# Substitutions in a nanobody directed at a GNAT acetyltransferase

The site on this GNAT family acetyltransferase from *Amedibacillus dolichus* poses a mixed chemical problem. An acidic loop with exposed backbone lies beside a patch of aliphatic and aromatic side chains, so a binder must accommodate charged, polar and nonpolar groups close together. All structures here are computed, and every effect on binding is a prediction rather than a measurement.

Target sequence: MKTNQSQKWGFSMKELTLEEFDAMFQIMQESFPITEMRTYKEQKRLFEREDYHVYGFYEQNQLIGFLAIYEEKNFTFIEHFALTSAVRGKGYGSRILQQFISTLKKPSIFEVEYPTTEIARRRIRLYQRLGAKLFDEIDYAMPPLHQEHEPLPLYLMTFNKQLQEVDVVDMIPDIYKYVYRVEFTWKGNK

Starting nanobody (VHH): QVQLVETGGGLVQPGGSLRLSCTASGFLIGYGRMNWVRQAPGKGLEWLSSISGFRKIITYADSVKGRFTISRDNAKNTLYLQMNSLQPDDTAVYFCARSRARSIGGDFRYWGQGTQVTVSS

This is the structural model for those sequences.
């Protein structure tokens, strides 16, 4: 039993529309390197997709963060999660993720940077404390978001501890096809 | 249960060739980094080669580059090492091993029991 279960959450959640896009994109620009985000126009166009959903988190009617997902037939892909700098390091991240995890109806899957920096290691540890499982033996790479870039090696994680390696590798072609909308070419098949 | 079983070792004359096989069970070799490693008598482990997952990125140690070729057959879940121009100092027990995806030449998580290769006239 948690010792502080009666503590109230000071934020609310709602799905964003195009009206909130500029505020969301500003947080995105502050939070992610260029290799992990699209141009303004490309990112805005994602709101036309029926499988793309962005949830905003508000405190006192002010947007403090967002979580962007793709809801696919057999999985929920979590693409971006970010908070404004004003609320980072105050425990909002874990609280928001706990609330979001409780709403999941399908296995989740998401990408993480290799644990080569202290920040990347802390993120993996945070997700693991929230029940995430790391697949550091799968040789995965995110397809490049910009034509001039190379695939970006990343690890995969899930908040579904029942997923096995075979389940995750079976999702990879669908991640390429349905999330990134690119052809999956697996050179290991000859 | 993860298992790796190496076969194909034996006695060969200098200049000869051998092909080693490593059959995996409990995981799919096509999605992870697989390695060949050897241990000569009285020496430590020497990493020889790796092949990554579905991008099929292949790397060799300088000592075997040009003589050894790593490959795999994902349908048979089997890793291969073609060894040509063998010399007496290639005498060793040869192991296949699985590592973390980002690790080249280290961090071997699963091992076979090895197969002996002896190069002698």
């Amino acid at each position: 039993m948690k010792t502080n279960q009666s503590q109230k959450w000071g934020f609310s959640m709602k799905e964003l529309t195009l009206e909130e896009f500029d505020a969301m994109f500003q947080i995105m620009q502050e939070s992610f390197p260029i290799t992990e985000m699209r141009t303004y126009k490309e990112q805005k166009r994602l709101f036309e997709r029926e499988d793309y959903h962005v949830y905003g988190f508000y405190e006192q009617n002010q947007l403090i963060g967002f979580l962007a997902i793709y809801e696919e037939k057999n999985f929920t892909f979590i693409e971006h999660f970010a908070l404004t700098s004003a609320v980072r390091g105050k425990g909002y991240g874990s609280r928001i993720l706990q609330q979001f995890i409780s709403t999941l109806k399908k296995p989740s899957i998401f990408e993480v940077e290799y644990p080569t920096t202290e920040i990347a290691r802390r993120r993996i540890r945070l997700y693991q404390r929230l029940g995430a499982k790391l697949f550091d033996e799968i040789d995965y790479a995110m397809p490049p978001l910009h034509q001039e870039h190379e695939p970006l090696p990343l690890y995969l994680m899930t908040f579904n501890k029942q997923l096995q390696e075979v389940d995750v590798v079976d999702m990879i072609p669908d991640i390429y096809k349905y999330v990134y909308r690119v052809e999956f070419t697996w050179k290991g098949n000859k | 249960q993860v298992q790796l079983v190496e076969t194909g070792g034996g006695l060969v004359q200098p200049g000869g060739s051998l092909r080693l096989s490593c059959t995996a069970s409990g995981f799919l070799i096509g999605y992870g980094r697989m390695n060949w490693v050897r241990q000569a008598p009285g020496k430590g482990l020497e990493w020889l080669s790796s092949i990554s997952g579905f991008r099929k990125i292949i790397t060799y140690a300088d000592s075997v580059k040009g003589r050894f070729t790593i490959s795999r057959d994902n349908a048979k879940n089997t890793l291969y090492l073609q060894m040509n121009s063998l010399q007496p100092d290639d005498t060793a027990v040869y192991f296949c091993a699985r590592s973390r995806a980002r690790s080249i030449g280290g961090d071997f998580r699963y091992w076979g029991q090895g197969t002996q290769v002896t190069v002698s006239s």

Numbering is sequential along each chain and follows no antibody scheme. Residues cited up to position 110 are the binder's, and those from 114 onward are the target's. Each variant is compared with the working design, the highest-ranked sequence so far.

## R98N+R102Y

In the binder's CDR3, R98 forms salt bridges with target E137 and E165, while R102 rests against target Y114 and Y155. With R98N+R102Y, predicted affinity falls. The variant cannot be placed reliably. Lost charge pairing is a plausible cause, but the two effects are not separated.

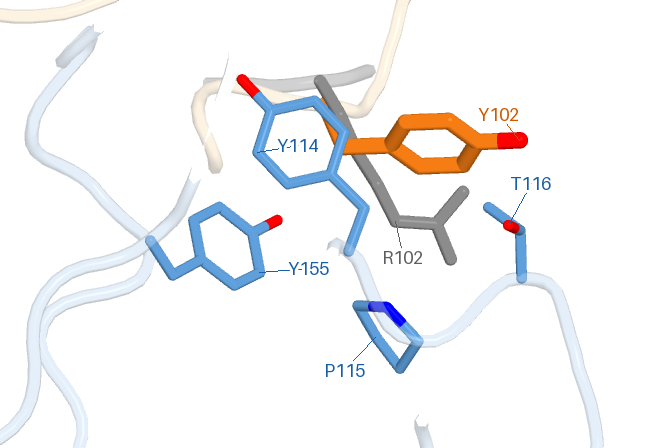
R102Y, with the old side chain in gray, the new one in orange and target Y114, P115, T116 and Y155 in blue. These views use one predicted model apiece and draw its polar contacts as dashes; the text goes by what most predictions agree on, which may be fewer bonds.

## R102S

R102S puts a small hydroxyl-bearing residue where arginine meets target Y114 and Y155. This variant ranks higher and becomes the working design. Serine still touches both rings and adds a hydrogen bond to Y155, which may account for the gain, although binder F54 loses contact with target Y140.

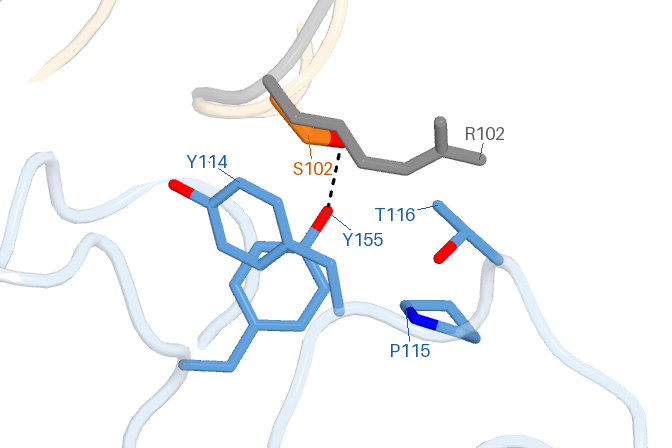
R102S beside target Y114 and Y155.

## R109L

R109L replaces the CDR3 arginine that bridges target D136 and E137. Predicted affinity falls sharply, and no dependable pose emerges. Leucine cannot pair with either carboxylate, which probably explains the loss.

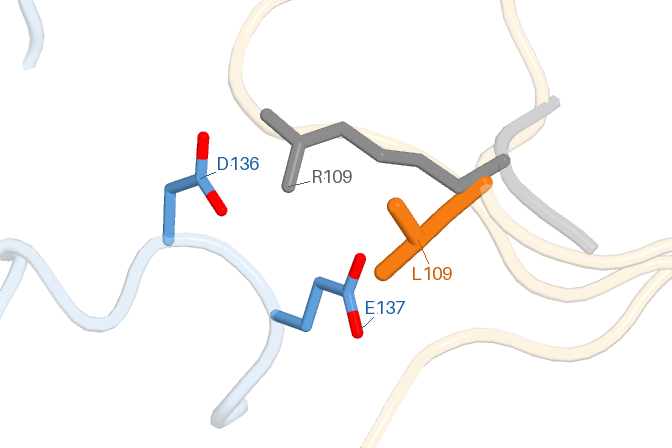
R109L overlaid on the earlier design's pose, near target D136 and E137.

## F54L+A101S

In CDR2, F54 contacts target D139, V169, I172, F184 and W186, and its backbone bonds to D139 and K187. In CDR3, A101 shares a backbone hydrogen bond with target D136. F54L+A101S is predicted to impair binding severely. Its binding mode is uncertain, and this pair alone cannot show which substitution matters.

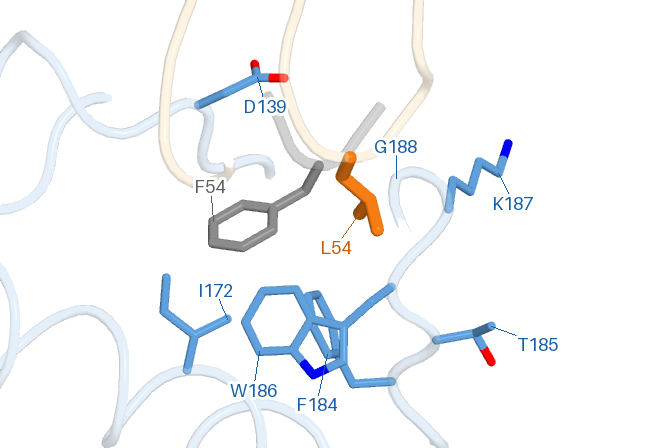
F54L overlaid on the earlier design's pose, near target D139, I172, F184 and W186.

## R100Q

R100Q removes the charge from a CDR3 arginine that lies against target D136 and forms a salt bridge with it. The variant ranks far lower. No reliable contacts can be assigned, but a neutral amide is probably a poorer partner for the acidic loop.

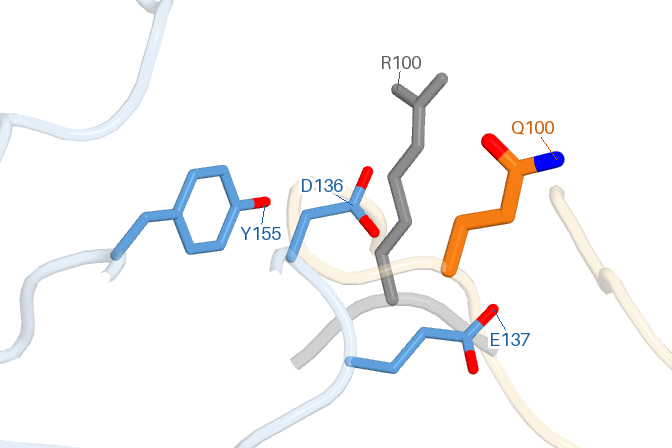
R100Q overlaid on the earlier design's pose, near target D136, E137 and Y155.

## F54L

On its own, F54L removes the ring that meets target V169, I172, F184 and W186. It is predicted to be strongly deleterious, and the binder's placement is unresolved. Leucine is still hydrophobic, so the difficulty may lie in its shape.

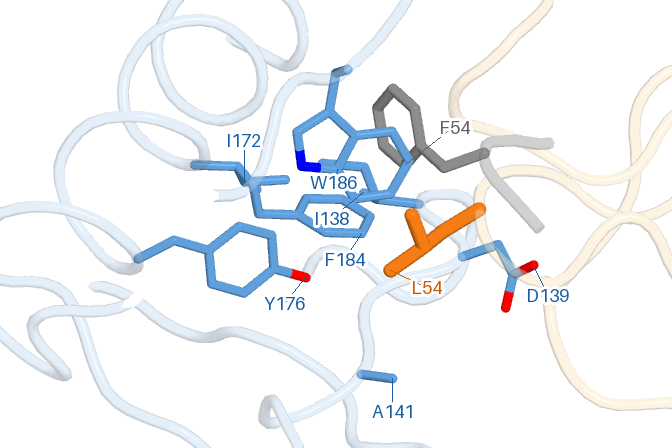
F54L among target I138, I172, Y176, F184 and W186.

## A101W

A101W introduces an indole where the binder's backbone bonds to that of target D136. This is expected to reduce affinity greatly. No convincing complex is obtained, possibly because the bulky ring holds the two backbones apart.

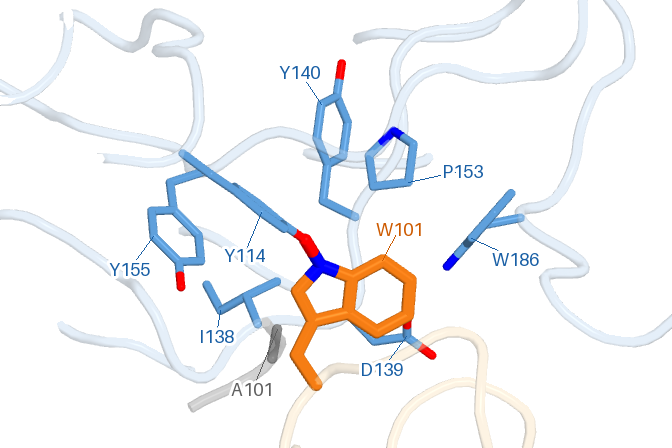
A101W near target Y114, I138, D139, Y140 and Y155.

## A101S

A101S adds only a hydroxyl to the alanine paired with target D136. Predicted affinity again falls steeply, without a dependable pose. Together with the tryptophan result, this suggests a snug position that tolerates neither bulk nor added polarity. Each half of F54L+A101S is thus unfavorable by itself.

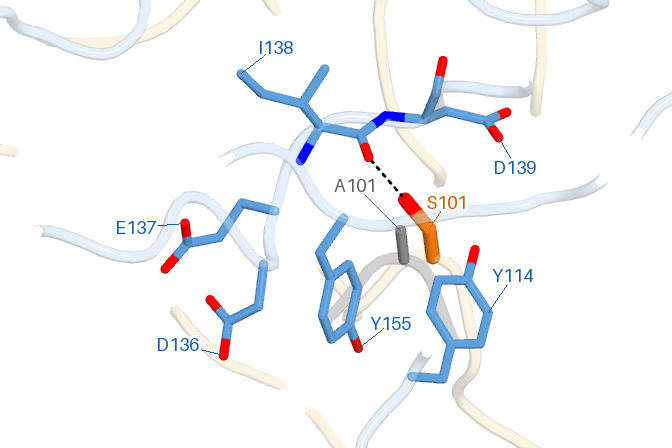
A101S beside target D136, E137, I138 and D139.

## R98N+S102V

R98N+S102V replaces both the arginine paired with target E137 and E165 and the serine bonded to target Y155. The combination ranks far below the working design. Its geometry is uncertain, and the missing charge, the missing hydroxyl or both could be responsible.

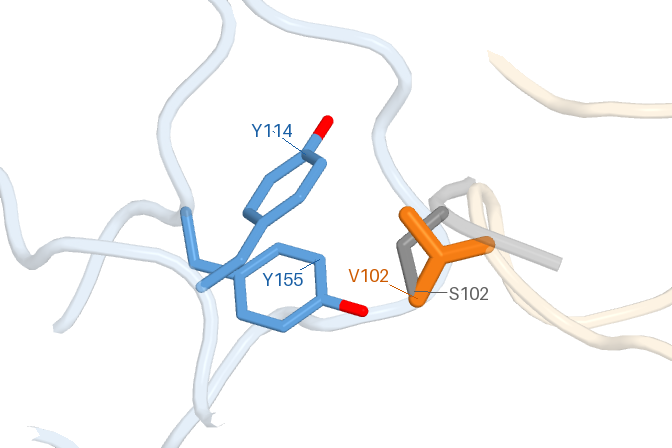
S102V near target Y114 and Y155.

## F27H+R100E

F27H alters a CDR1 residue that only grazes target E165, while R100E reverses the charge facing target D136. The pair is predicted to be highly deleterious and yields no trustworthy pose. Repulsion between carboxylates would fit the R100Q result, although F27H may contribute.

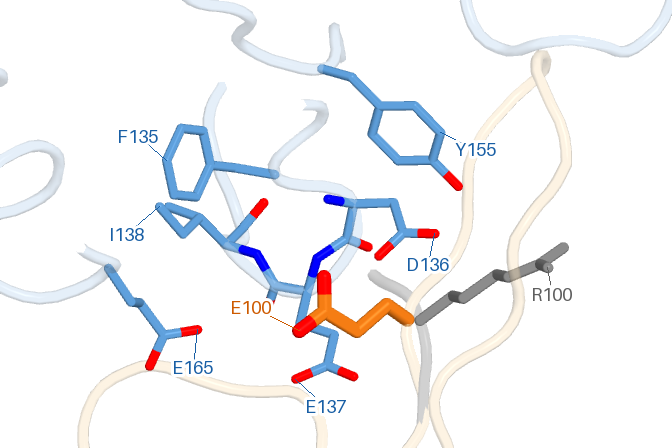
R100E overlaid on the earlier design's pose, near target D136, E137 and E165.

## R100N

R100N exchanges the salt-bridge partner of target D136 for a short amide. It is expected to reduce affinity substantially. The contacts are unresolved, but the agreement with glutamine suggests a need for arginine's charge, its reach or both.

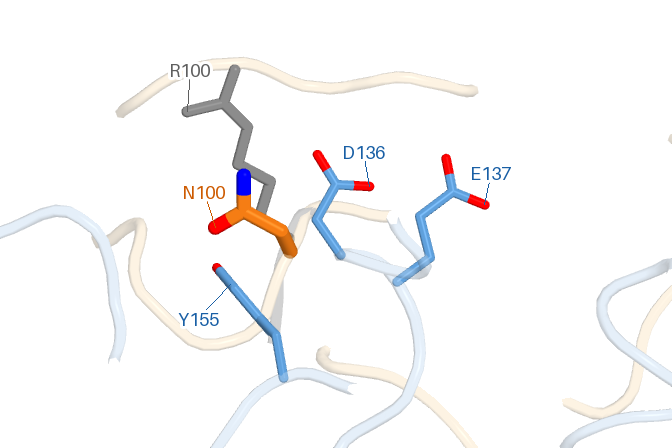
R100N near target D136, E137 and Y155.

## R55I+A101S

In CDR2, R55 touches target P153 and bonds through its backbone to D139, while binder A101 pairs with target D136. R55I+A101S ranks much lower and has no well-defined pose. Because A101S alone carries a large penalty, little can be inferred about isoleucine at position 55.

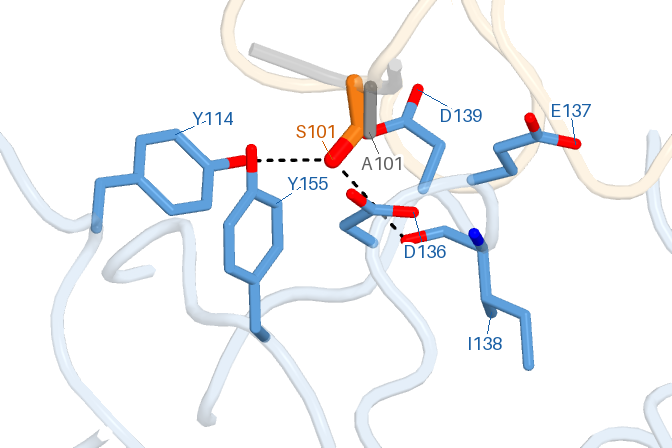
A101S near target Y114, D136, I138 and Y155.

## F54I+R55L

F54I+R55L changes two CDR2 neighbors: the phenylalanine on the target's hydrophobic patch and the arginine against target P153. Predicted affinity rises, and both substitutions enter the working design.

I54 contacts target Y140, I172 and F184 and pairs with the backbone of D139, while L55 lies against target A141 and P151. Binder Y31 gains contacts with I172 and F184, and K56 bonds to the G188 backbone. Hydrogen bonds from binder S52 to D139 and from N74 to N189 disappear. The loop appears to find a different nonpolar fit, though neither substitution can be credited alone.

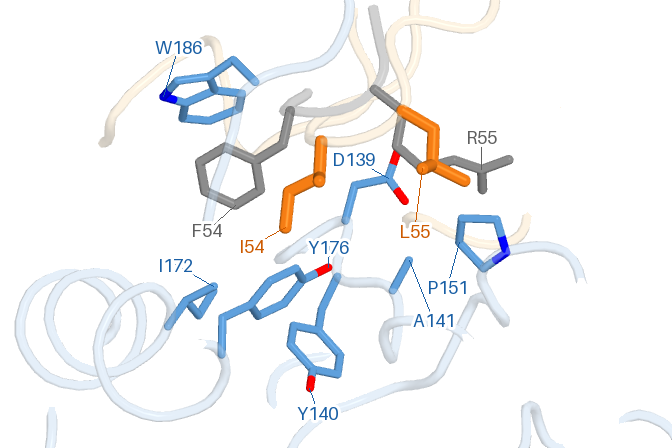
F54I+R55L among target D139, Y140, A141, P151 and I172.

## R33Y+S102R

R33Y replaces a CDR1 arginine in marginal contact with target D139, and S102R restores arginine where serine bonds to target Y155. Together they are predicted to impair binding markedly, leaving no reliable pose. Reversing the favorable R102S probably contributes, while the share due to R33Y is unknown.

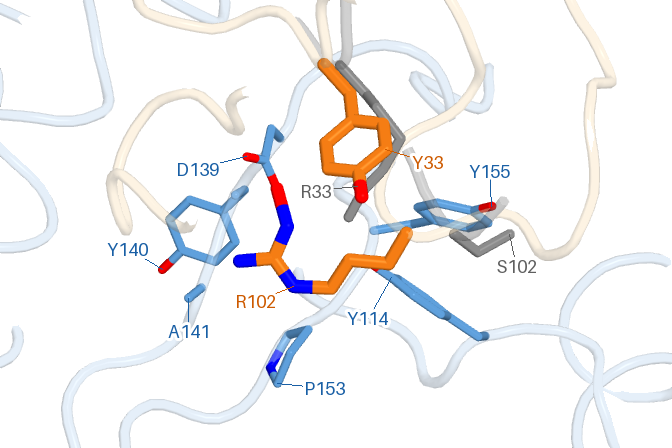
R33Y+S102R with target Y114, D139, Y140 and Y155.

## K56G

K56G removes a CDR2 side chain that lies against target K187 and G188 and bonds to the G188 backbone. The substitution is predicted to be beneficial and is carried forward.

Glycine only brushes those residues, but new hydrogen bonds appear from the binder's G30 backbone to target W186, and from the I54 backbone and framework R72 to the backbone of target K187. Added flexibility, or the removal of a positive charge beside K187, may let this target segment settle closer.

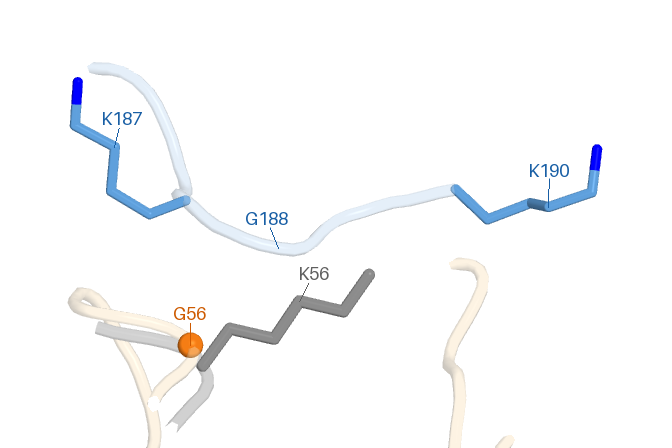
K56G beside target K187, G188 and K190.

## R100K+A101H

In the working design, R100 now touches target D136 without a salt bridge, and A101 bonds to the D136 backbone and contacts D139. With R100K+A101H, predicted affinity falls sharply. The pose is uncertain. Crowding by histidine would fit the other results at position 101, so whether lysine can replace R100 remains open.

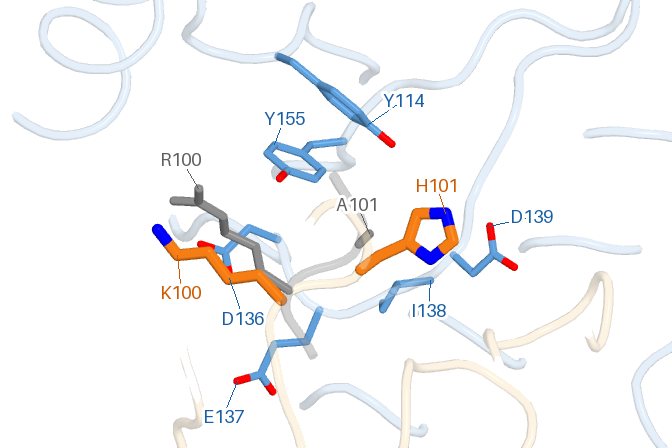
R100K+A101H near target D136, E137, D139 and Y155.

## G30L+I54L

G30L adds a side chain where the CDR1 backbone bonds to target W186. I54L shifts the branch point of the residue that touches target Y140, I172 and F184 and bonds to D139 and K187. The variant ranks far lower, so the working design stands.

L30 touches W186 but lacks the hydrogen bond. L54 contacts Y140, A141, F184 and W186 and keeps the K187 bond, but loses the I172 contact and the D139 bond. Binder R98 and R100 gain salt bridges to E137 and D136, while backbone-mediated bonds from R98 to E137 and from N74 to N189 are lost. Poorer backbone pairing may outweigh the added salt bridges, although neither substitution is isolated.

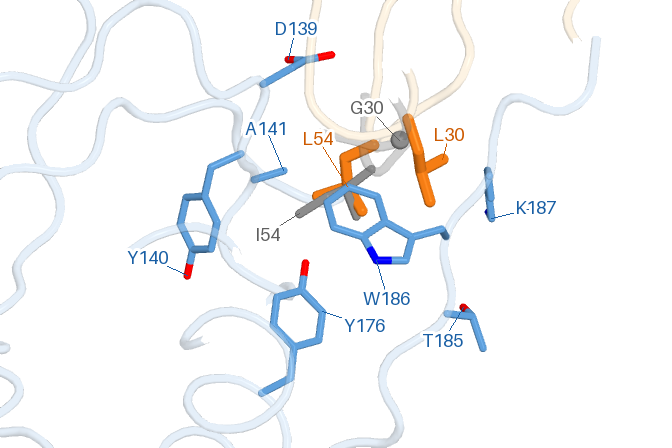
G30L+I54L among target D139, Y140, A141, W186 and K187.

## R102S+F54I+R55L+K56G

The best design overall carries these four substitutions. It ranks far above the starting nanobody, and its interface is predicted with confidence.

Final sequence: QVQLVETGGGLVQPGGSLRLSCTASGFLIGYGRMNWVRQAPGKGLEWLSSISGILGIITYADSVKGRFTISRDNAKNTLYLQMNSLQPDDTAVYFCARSRASSIGGDFRYWGQGTQVTVSS

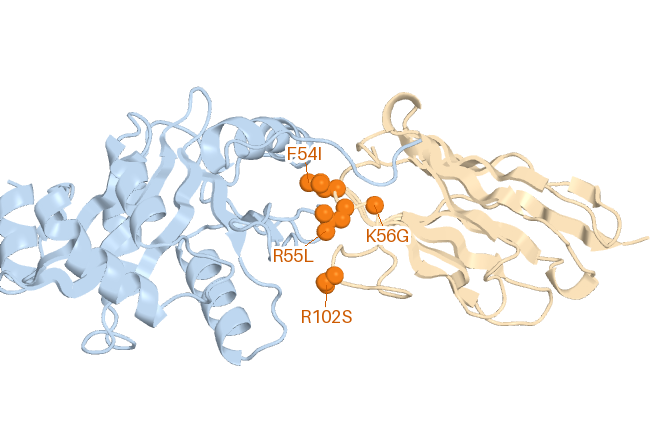
The whole final complex, with the target in pale blue, the binder in pale orange and side chains that differ from the start as orange spheres.

## What this target wants from a binder

Facing target D136, E137 and E165, the predictions favor arginines at binder positions 98, 100 and 109. Single substitutions support this at 100 and 109, whereas the evidence at 98 comes only from pairs. Nearby, they favor small residues: alanine at 101, where the backbones pair, and serine at 102, which bonds to target Y155.

On the target's nonpolar surface, the favored arrangement combines binder Y31, supported by modeled contacts alone, with I54 and L55. Glycine is preferred at 56, beside target K187 and G188.

The predictions argue against neutral replacements for R100 or R109, bulk or a hydroxyl at 101, and leucine at 54. Even conservative substitutions can be costly where the binder's backbone meets the target's.